# Fitting a minibinder to a bacterial HPt domain

The site on this bacterial HPt domain-containing protein poses a mixed chemical problem. Leucine, isoleucine and phenylalanine side chains form an oily patch, bordered by many acidic residues and some basic ones. A binder has to cover the patch while accommodating charges that are costly to take out of water.

Target sequence: MDLTGNNAGGHNVSKVESNVDFDELLERVGGDAEFLQELFDIFLEDSVNLLSEIKENIASGDNEALQRTAHKLKGSISNFVPTGPVFDAAKSLEFMGRENELDAADTGYQQLTEHLTDLHSTIKQYGDNLA

Starting binder sequence: RELFRELIRLAMYSRDDIEAMLILFIIFLEIALENGGEDAEKLYKFMYFSFYSYIYDDDDDDDRRRRR

Modelled complex:
Amino acid sequence: MDLTGNNAGGHNVSKVESNVDFDELLERVGGDAEFLQELFDIFLEDSVNLLSEIKENIASGDNEALQRTAHKLKGSISNFVPTGPVFDAAKSLEFMGRENELDAADTGYQQLTEHLTDLHSTIKQYGDNLA
Amino acid sequence: RELFRELIRLAMYSRDDIEAMLILFIIFLEIALENGGEDAEKLYKFMYFSFYSYIYDDDDDDDRRRRR
């Protein structure tokens, strides 16, 4: 049987509440899909670097650097996805850094990585349609 | 040039700081005008992109800085 879709298959697709509203973003760049893709390319590259810095900040216990780096990533995400799981994950790590509460930071980093990877795939798929 | 991409990246970080974003936009404009019309058009579109959410102009001014 279906090992990946144990639940009703229809539910998994319908609620992608954290996803990018590409119609809104396209409107925000005045319909210039090529420019929107340029913004996405900058975000995709930068978010990988910021995620790596977050991992280093957690490993070194540098809560102030964690706060600053998570803030940068949260800000960058908010340009495209102002609400949802990926935004919330970055915000949680910023909060953990601000409060110097790093006990859950590894779990937060894993959740951020999962959601950010999902966002990256969604954005790259959109970019395929622009090419 | 890569400088244009770096400035966009910094502006993305500064989403909550409209004064910093406006300063960055002035710098973008100067660079874009020196590099040609295509960069100036990109600056205009990035400016529109960045200030689109600023449209809620009425009473909830404080909310835009902190809550959302």

All structures and binding effects described here are computed, and none has been measured.

The 68-residue binder meets the site mainly through helices 1 and 3. On helix 1, Ile8 and Met12 lie on the patch, while Arg5, Arg9 and Tyr13 face its acidic border. On helix 3, Phe46 and Phe49 cover more of the patch, Lys42 and Lys45 pair with acids, and Tyr48 and Tyr52 flank the target's Arg28. Each round edits the template, meaning the best design so far.

## Helix 1 and the acidic border

Round 1 makes the edit R5W, which is expected to hurt binding. The binder's Arg5 lies against target Ile42 and forms a salt bridge with Glu45. Tryptophan offers a broad nonpolar face but no charge, so the missing bridge is a plausible cause. The variant cannot be placed reliably on the target, leaving its own contacts unknown.

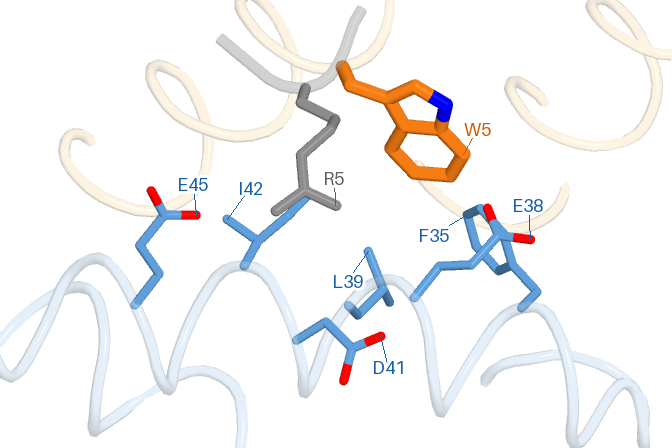
R5W near target Ile42 and Glu45, with the old side chain in gray, the new one in orange and target residues in blue. These views use one predicted model apiece and draw its polar contacts as dashes; some don't hold up in repeat predictions, and the text doesn't count them.

Round 2 combines M12K and Y13F, and the pair is expected to hurt. In the template, Met12 touches target Leu39, Ser76, Asn79 and Phe80, and Tyr13 hydrogen-bonds to target Asp46. Lysine would bring a charge into largely oily surroundings, while phenylalanine lacks tyrosine's hydroxyl. With no dependable model of the new complex, neither edit can be singled out.

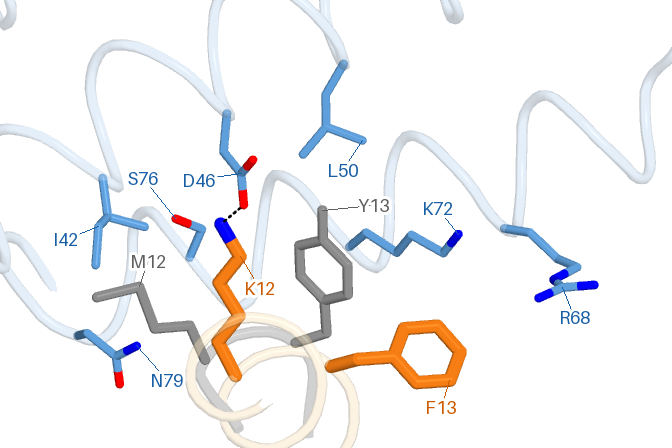
M12K and Y13F, with target Ile42, Asp46, Leu50, Lys72, Ser76 and Asn79.

## Helix 3 around the target's Phe35

In round 3, K42G, F46S and Y48H are together expected to hurt. The binder's Lys42 bridges to target Glu38 and leans on Phe35, Phe46 covers target Phe35 and Leu39, and Tyr48 rests on target Arg28. The variant's position is uncertain, but glycine and serine offer far less surface for packing, and glycine also tends to loosen a helix.

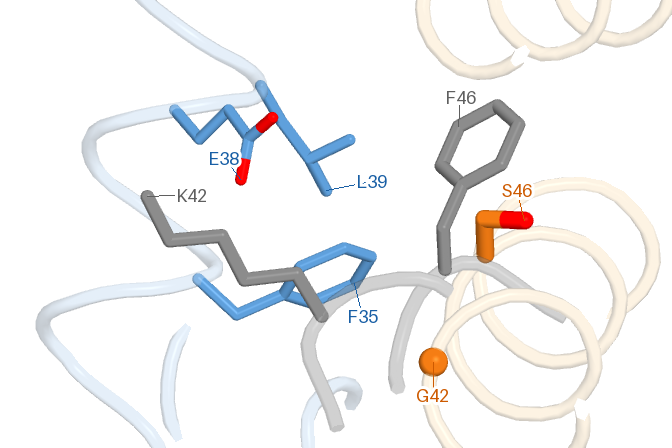
F46S and K42G beside target Phe35, Glu38 and Leu39.

Round 4 brings R9H, K45D and Y48H, a set also expected to hurt. The template's Arg9 and Lys45 form salt bridges with target Asp46 and Asp32, respectively. Histidine is mostly neutral, and an aspartate at position 45 would face another acid. Poorer charge pairing is a reasonable inference, though no trustworthy structure emerges and the loss of Tyr48 may contribute.

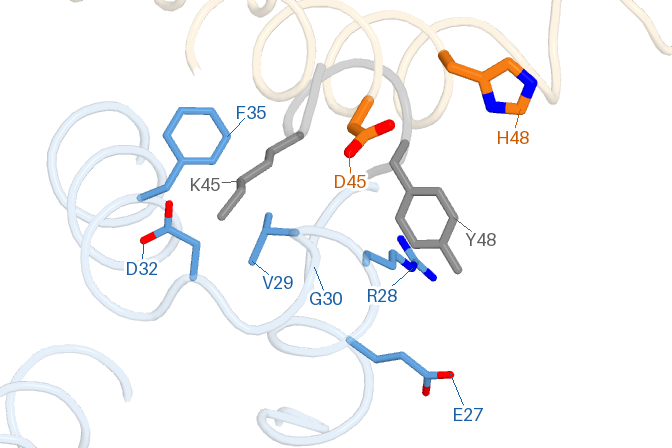
K45D and Y48H near target Arg28, Asp32 and Phe35.

## Helix 1 between the target's Asp46 and Asn79

Round 5 tries Y13E alone, and it is expected to help greatly. The binder's Tyr13 hydrogen-bonds to target Asp46 and lies against Leu50 and Lys72. Glu13 keeps these neighbours but gives up the hydrogen bond and puts a negative charge near Asp46. The binder's Met12 also stops packing against target Ser76.

These contacts do not explain the gain. The positive charge of target Lys72 may favor an acid nearby, although no salt bridge is modelled. Y13E enters the template.

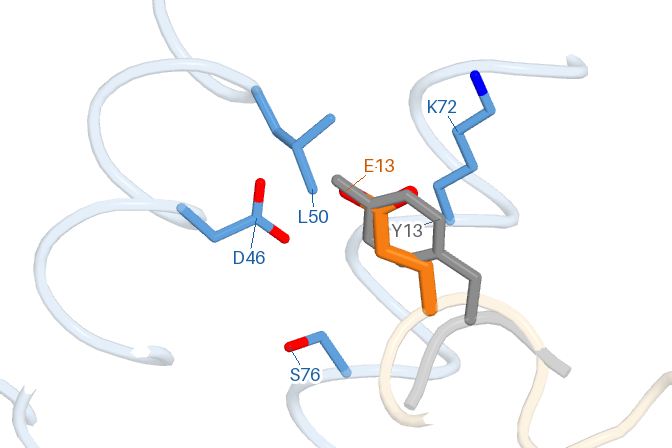
Y13E among target Asp46, Leu50, Lys72 and Ser76.

Round 6 introduces M12L, Y56R and D60Q, which as a group are expected to help. Like methionine, Leu12 touches target Asn79 and Phe80 and makes backbone hydrogen bonds with Ser76 and Asn79, though it no longer reaches Leu39. In the binder's tail, Arg56 only grazes target Glu27, and Gln60 finds no lasting partner. Leucine, being less flexible, may cost less to hold in place, but its share of the gain is not isolated. All three edits are carried forward.

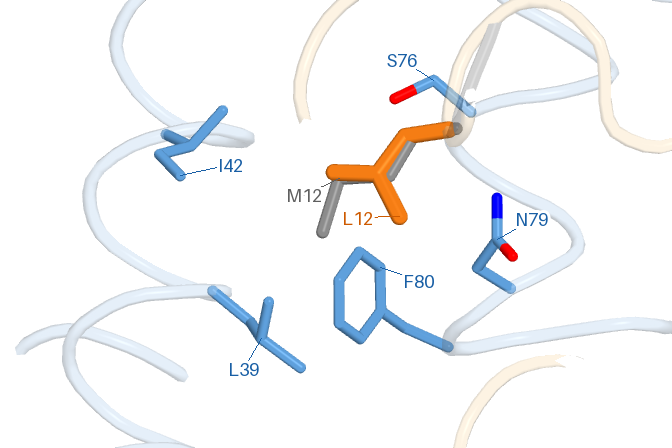
M12L with target Leu39, Ile42, Ser76, Asn79 and Phe80.

R5N and R9E, the edits of round 7, are expected to hurt badly. Both new side chains still touch target Ile42, but the salt bridges to Glu45 and Asp46 disappear, and the binder's Glu9 puts another negative charge beside target Asp46. Since the packing survives, the result suggests that charge is much of what these arginines contribute.

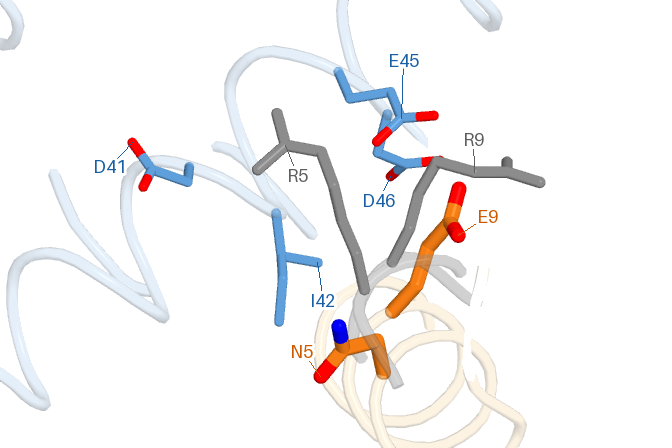
R9E and R5N facing target Asp41, Ile42, Glu45 and Asp46.

Round 8 pairs R5K with L12Q, and this is expected to hurt severely. Lysine preserves the charge with which Arg5 meets target Glu45, though with a shorter reach. Glutamine puts a polar amide where Leu12 meets target Phe80. Burying that amide looks like the greater chemical cost, but the edits come together and the complex cannot be modelled with confidence.

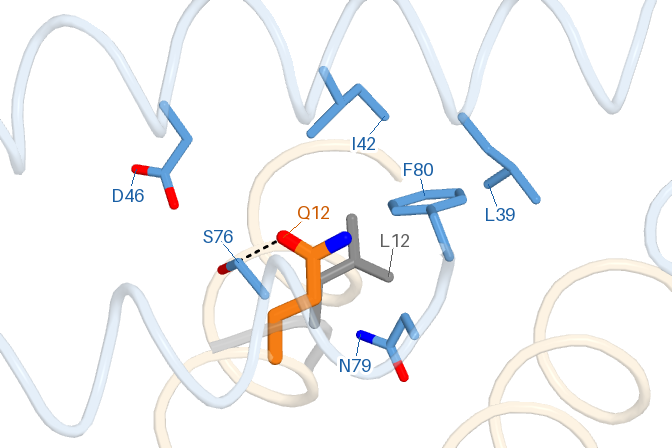
L12Q near target Leu39, Ile42, Ser76, Asn79 and Phe80.

## The loop after helix 1 and the charged rim

With R15S and K45Y, round 9 is expected to hurt considerably. The binder's Ser15 trades arginine's packing against target Gly75 and Asn79 for hydrogen bonds to Ser78 and the Gly75 backbone, and Asp16 gains one to target His71. Tyr45 lies against target Arg28, Val29 and Gly30, abandoning lysine's bridge to Asp32 and contact with Phe35.

The losses spread along helix 3: Lys42 loses its bridge to target Glu38, Phe49 its contact with Val29, and Tyr52 its hydrogen bond to Glu27. The loop's new bonds apparently cannot make up for what is given up.

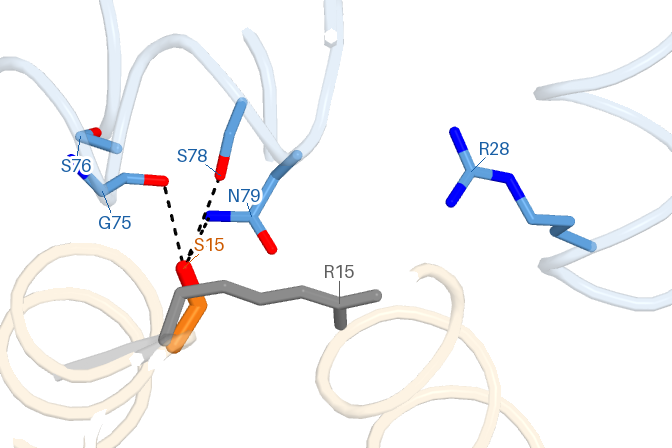
R15S beside target Arg28, Gly75, Ser78 and Asn79.

Round 10 combines R5W with Y52S and is expected to hurt. Trp5 spreads over target Phe35, Glu38 and Ile42, but the bridge to Glu45 is gone, as is the one from binder Lys42 to target Glu38. Ser52 merely brushes target Arg28, whereas tyrosine packs there and hydrogen-bonds to Glu27. The added aromatic contact seems a poor exchange.

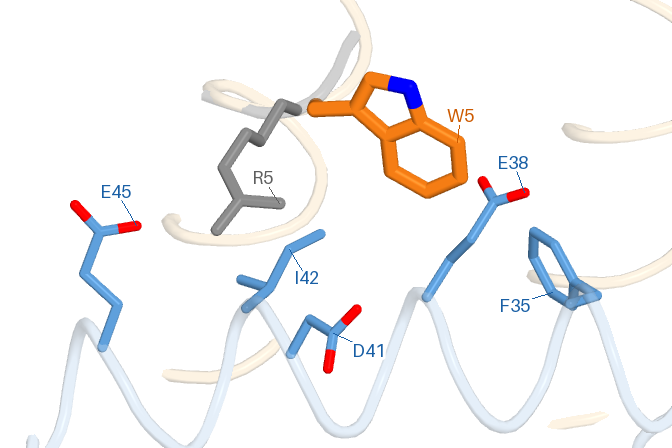
R5W with target Phe35, Glu38, Ile42 and Glu45.

In round 11, R9H by itself is expected to hurt greatly. The binder's Arg9 runs along target Ile42 and ends in a salt bridge with Asp46. A shorter, mostly uncharged histidine is unlikely to do both jobs. No reliable placement is found for the variant, but this single edit ties the predicted loss to position 9.

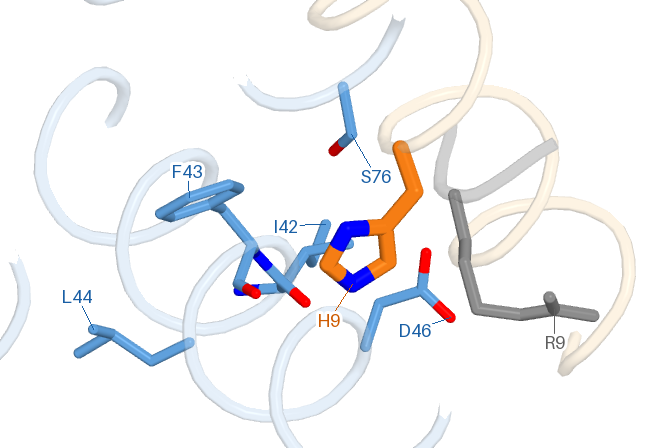
R9H laid onto the template's pose, near target Ile42, Phe43 and Asp46.

## Around the target's Arg28 and Asn79

Round 12 makes R5Q, Y48M and F49Y, a combination expected to hurt badly. Gln5 keeps target Ile42 but loses the Glu45 bridge, and Met48 lets go of target Arg28. Tyr49 hydrogen-bonds to the backbone of target Asn79, but lacks phenylalanine's contacts with Val29, Leu39 and Phe80 and its backbone bond to Arg28.

Nearby, binder Ser53 gains a hydrogen bond to target Arg28, while Lys45 parts from target Phe35 and Tyr52 from Glu27. The added hydroxyl may draw the ring at position 49 off the oily patch, though any of the edits could contribute.

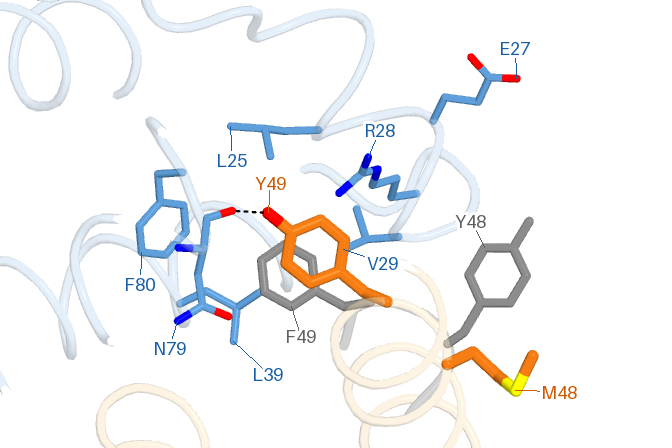
F49Y and Y48M among target Leu25, Arg28, Val29, Leu39, Asn79 and Phe80.

The lone edit of round 13, R15Y, is expected to hurt. Tyr15 keeps arginine's contacts with target Gly75 and Asn79, adds Ser78, and removes a positive charge from beside target Arg28. The binder's Lys45 also gains packing against target Asp32. All of this looks favorable, so the contacts leave the result unexplained.

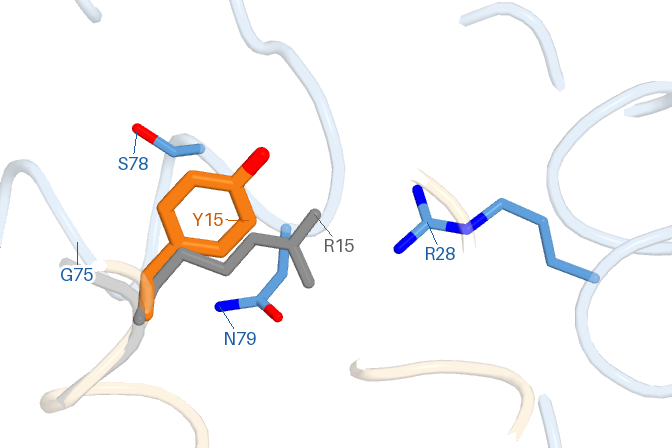
R15Y with target Arg28, Gly75, Ser78 and Asn79.

Round 14 tests L12N and Y52N, which are expected to hurt severely. A short, polar asparagine is a poor substitute for Leu12 against target Phe80. At position 52, it probably lacks the reach with which tyrosine meets target Glu27 and Arg28. Both readings rest on the template's contacts, because the variant's placement is uncertain.

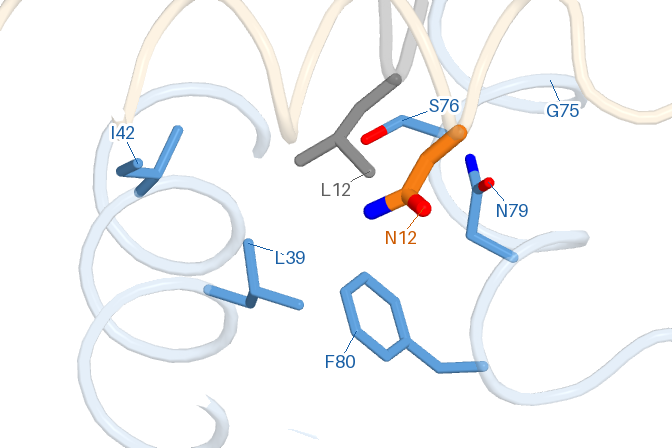
L12N laid onto the template's pose, near target Leu39, Ile42, Ser76, Asn79 and Phe80.

## The periphery and the end of helix 1

Round 15 makes R1S and F28L, and the pair is expected to help. Neither binder position, at the N-terminus or in helix 2, holds a steady contact with the target before or after. The binder's Lys45 gains packing against target Asp32. A subtle adjustment of the binder's fold is possible, but the contacts give no clear explanation. Both edits join the template.

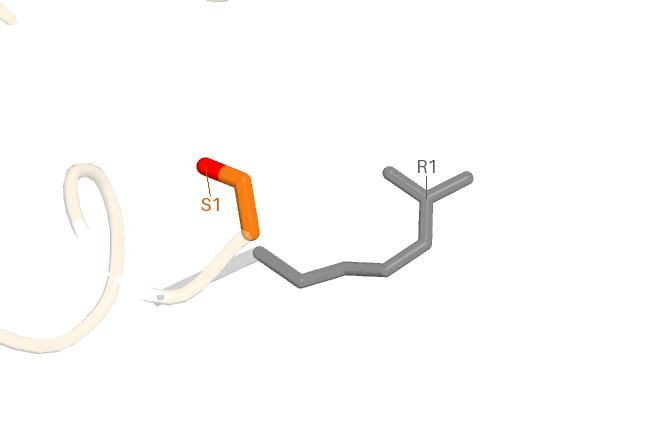
R1S, with no target residue close enough to be drawn.

In round 16, I23T, Y48Q and D63E are expected to leave binding about the same. Binder positions 23 and 63 stay out of steady contact. Gln48 only skims target Arg28, Val29 and Gly30, where tyrosine rests against Arg28. The ring at position 48 therefore seems dispensable in this setting, but the template is kept.

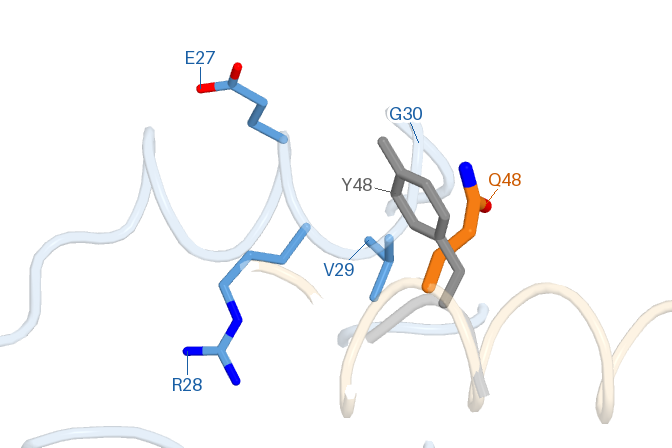
Y48Q beside target Glu27, Arg28, Val29 and Gly30.

Round 17 applies L12M, E13Y and N35G, which together are expected to hurt greatly. Met12 touches target Leu39 in place of Ile42, which Leu12 reaches in the current template, and loses the backbone bond with Ser76. Tyr13 regains its hydrogen bond to target Asp46. In the binder's loop, Arg15 shifts from target Gly75 to Ser78, and Asp17 loses a hydrogen bond to target His71.

The result agrees with rounds 5 and 6, although Gly35, which has no target partner, could also weaken helix 2.

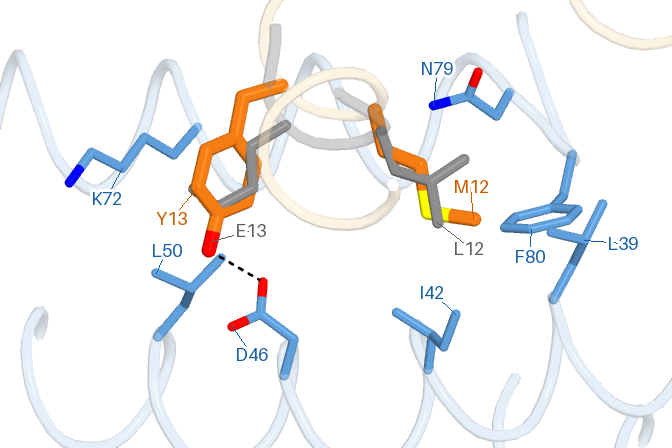
L12M and E13Y with target Leu39, Ile42, Asp46, Leu50, Lys72, Asn79 and Phe80.

S53M, in round 18, is expected to make little difference. Neither serine nor methionine at this helix 3 position keeps in touch with the target, so the extra nonpolar surface presumably has nothing to cover. The template retains Ser53.

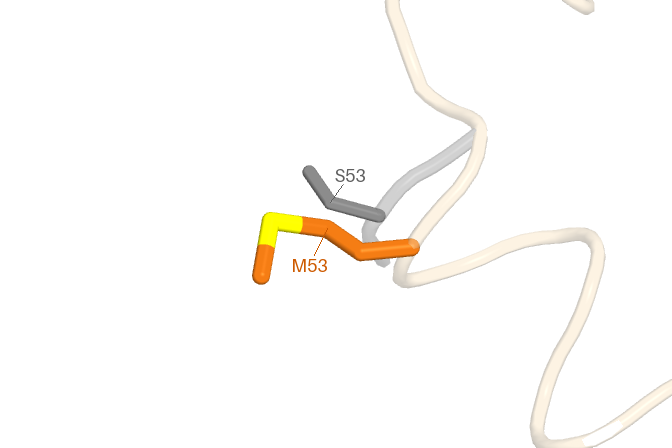
S53M, with no target residue near enough to appear.

Round 19 brings L12A, E13Q and R65F, and the set is expected to hurt badly. Ala12 keeps the backbone hydrogen bond to target Asn79, but loses the one with Ser76 and all of leucine's packing against Ile42, Asn79 and Phe80. Gln13 hydrogen-bonds to target Asp46, binder Asp17 again loses its bond to target His71, and position 65 remains out of contact. An underfilled position 12 is a likely cause, and the missing charge at position 13 may add to it.

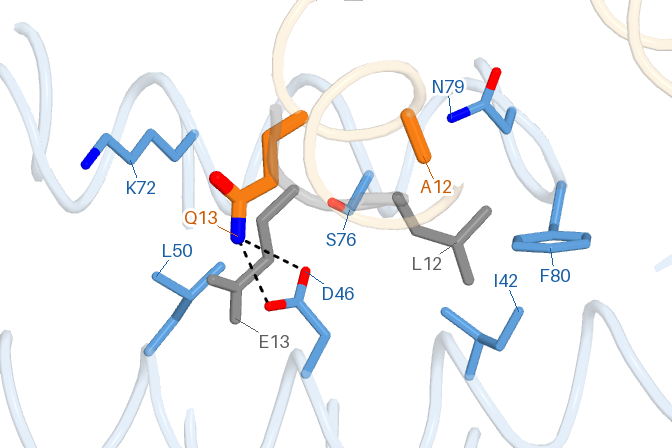
E13Q and L12A among target Ile42, Asp46, Leu50, Lys72, Ser76, Asn79 and Phe80.

## The whole interface

The best design is the template from round 15, carrying R1S, M12L, Y13E, F28L, Y56R and D60Q. It is predicted to bind far better than the starting design, and its interface is modelled with confidence.

Final binder sequence: SELFRELIRLALESRDDIEAMLILFIILLEIALENGGEDAEKLYKFMYFSFYSYIRDDDQDDDRRRRR

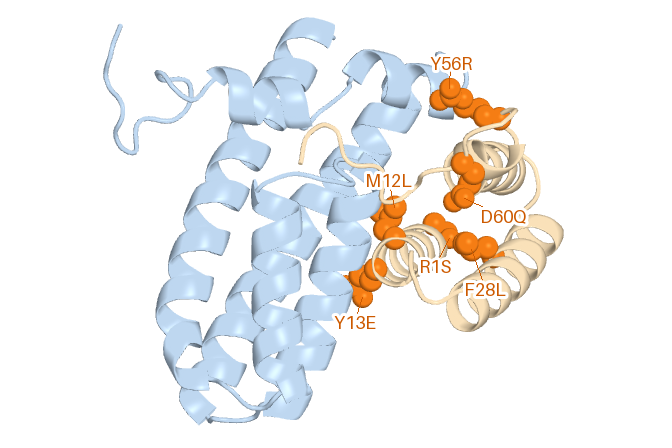
The final complex, with the target in pale blue, the binder in pale orange and the side chains that differ from the start as orange spheres.

The predictions favor a binder with a nonpolar centre. Ile8 and Leu12 cover target Ile42, with Leu12 extending to Asn79 and Phe80, while Phe46 and Phe49 between them cover target Leu25, Val29, Phe35, Leu39 and Phe80. Every variant with a polar or very small residue at position 12, 46 or 49 fares worse, though always in the company of other edits.

Around that centre, they favor long, positive side chains: Arg5, Arg9, Lys42 and Lys45 pair with target Glu45, Asp46, Glu38 and Asp32, respectively. Single edits support both arginines, as well as Arg15 over tyrosine. Position 13 is the exception, strongly preferring glutamate to tyrosine despite the nearby target Asp46. At the edges, binder Asp16, Asp17 and Tyr52 make polar contacts with target Lys74, His71 and Glu27, while positions 48 and 53 appear more tolerant.

The predictions argue against neutralizing or reversing the rim's positive charges, shrinking the central side chains or making them polar, and giving up existing packing or salt bridges in exchange for a new hydrogen bond.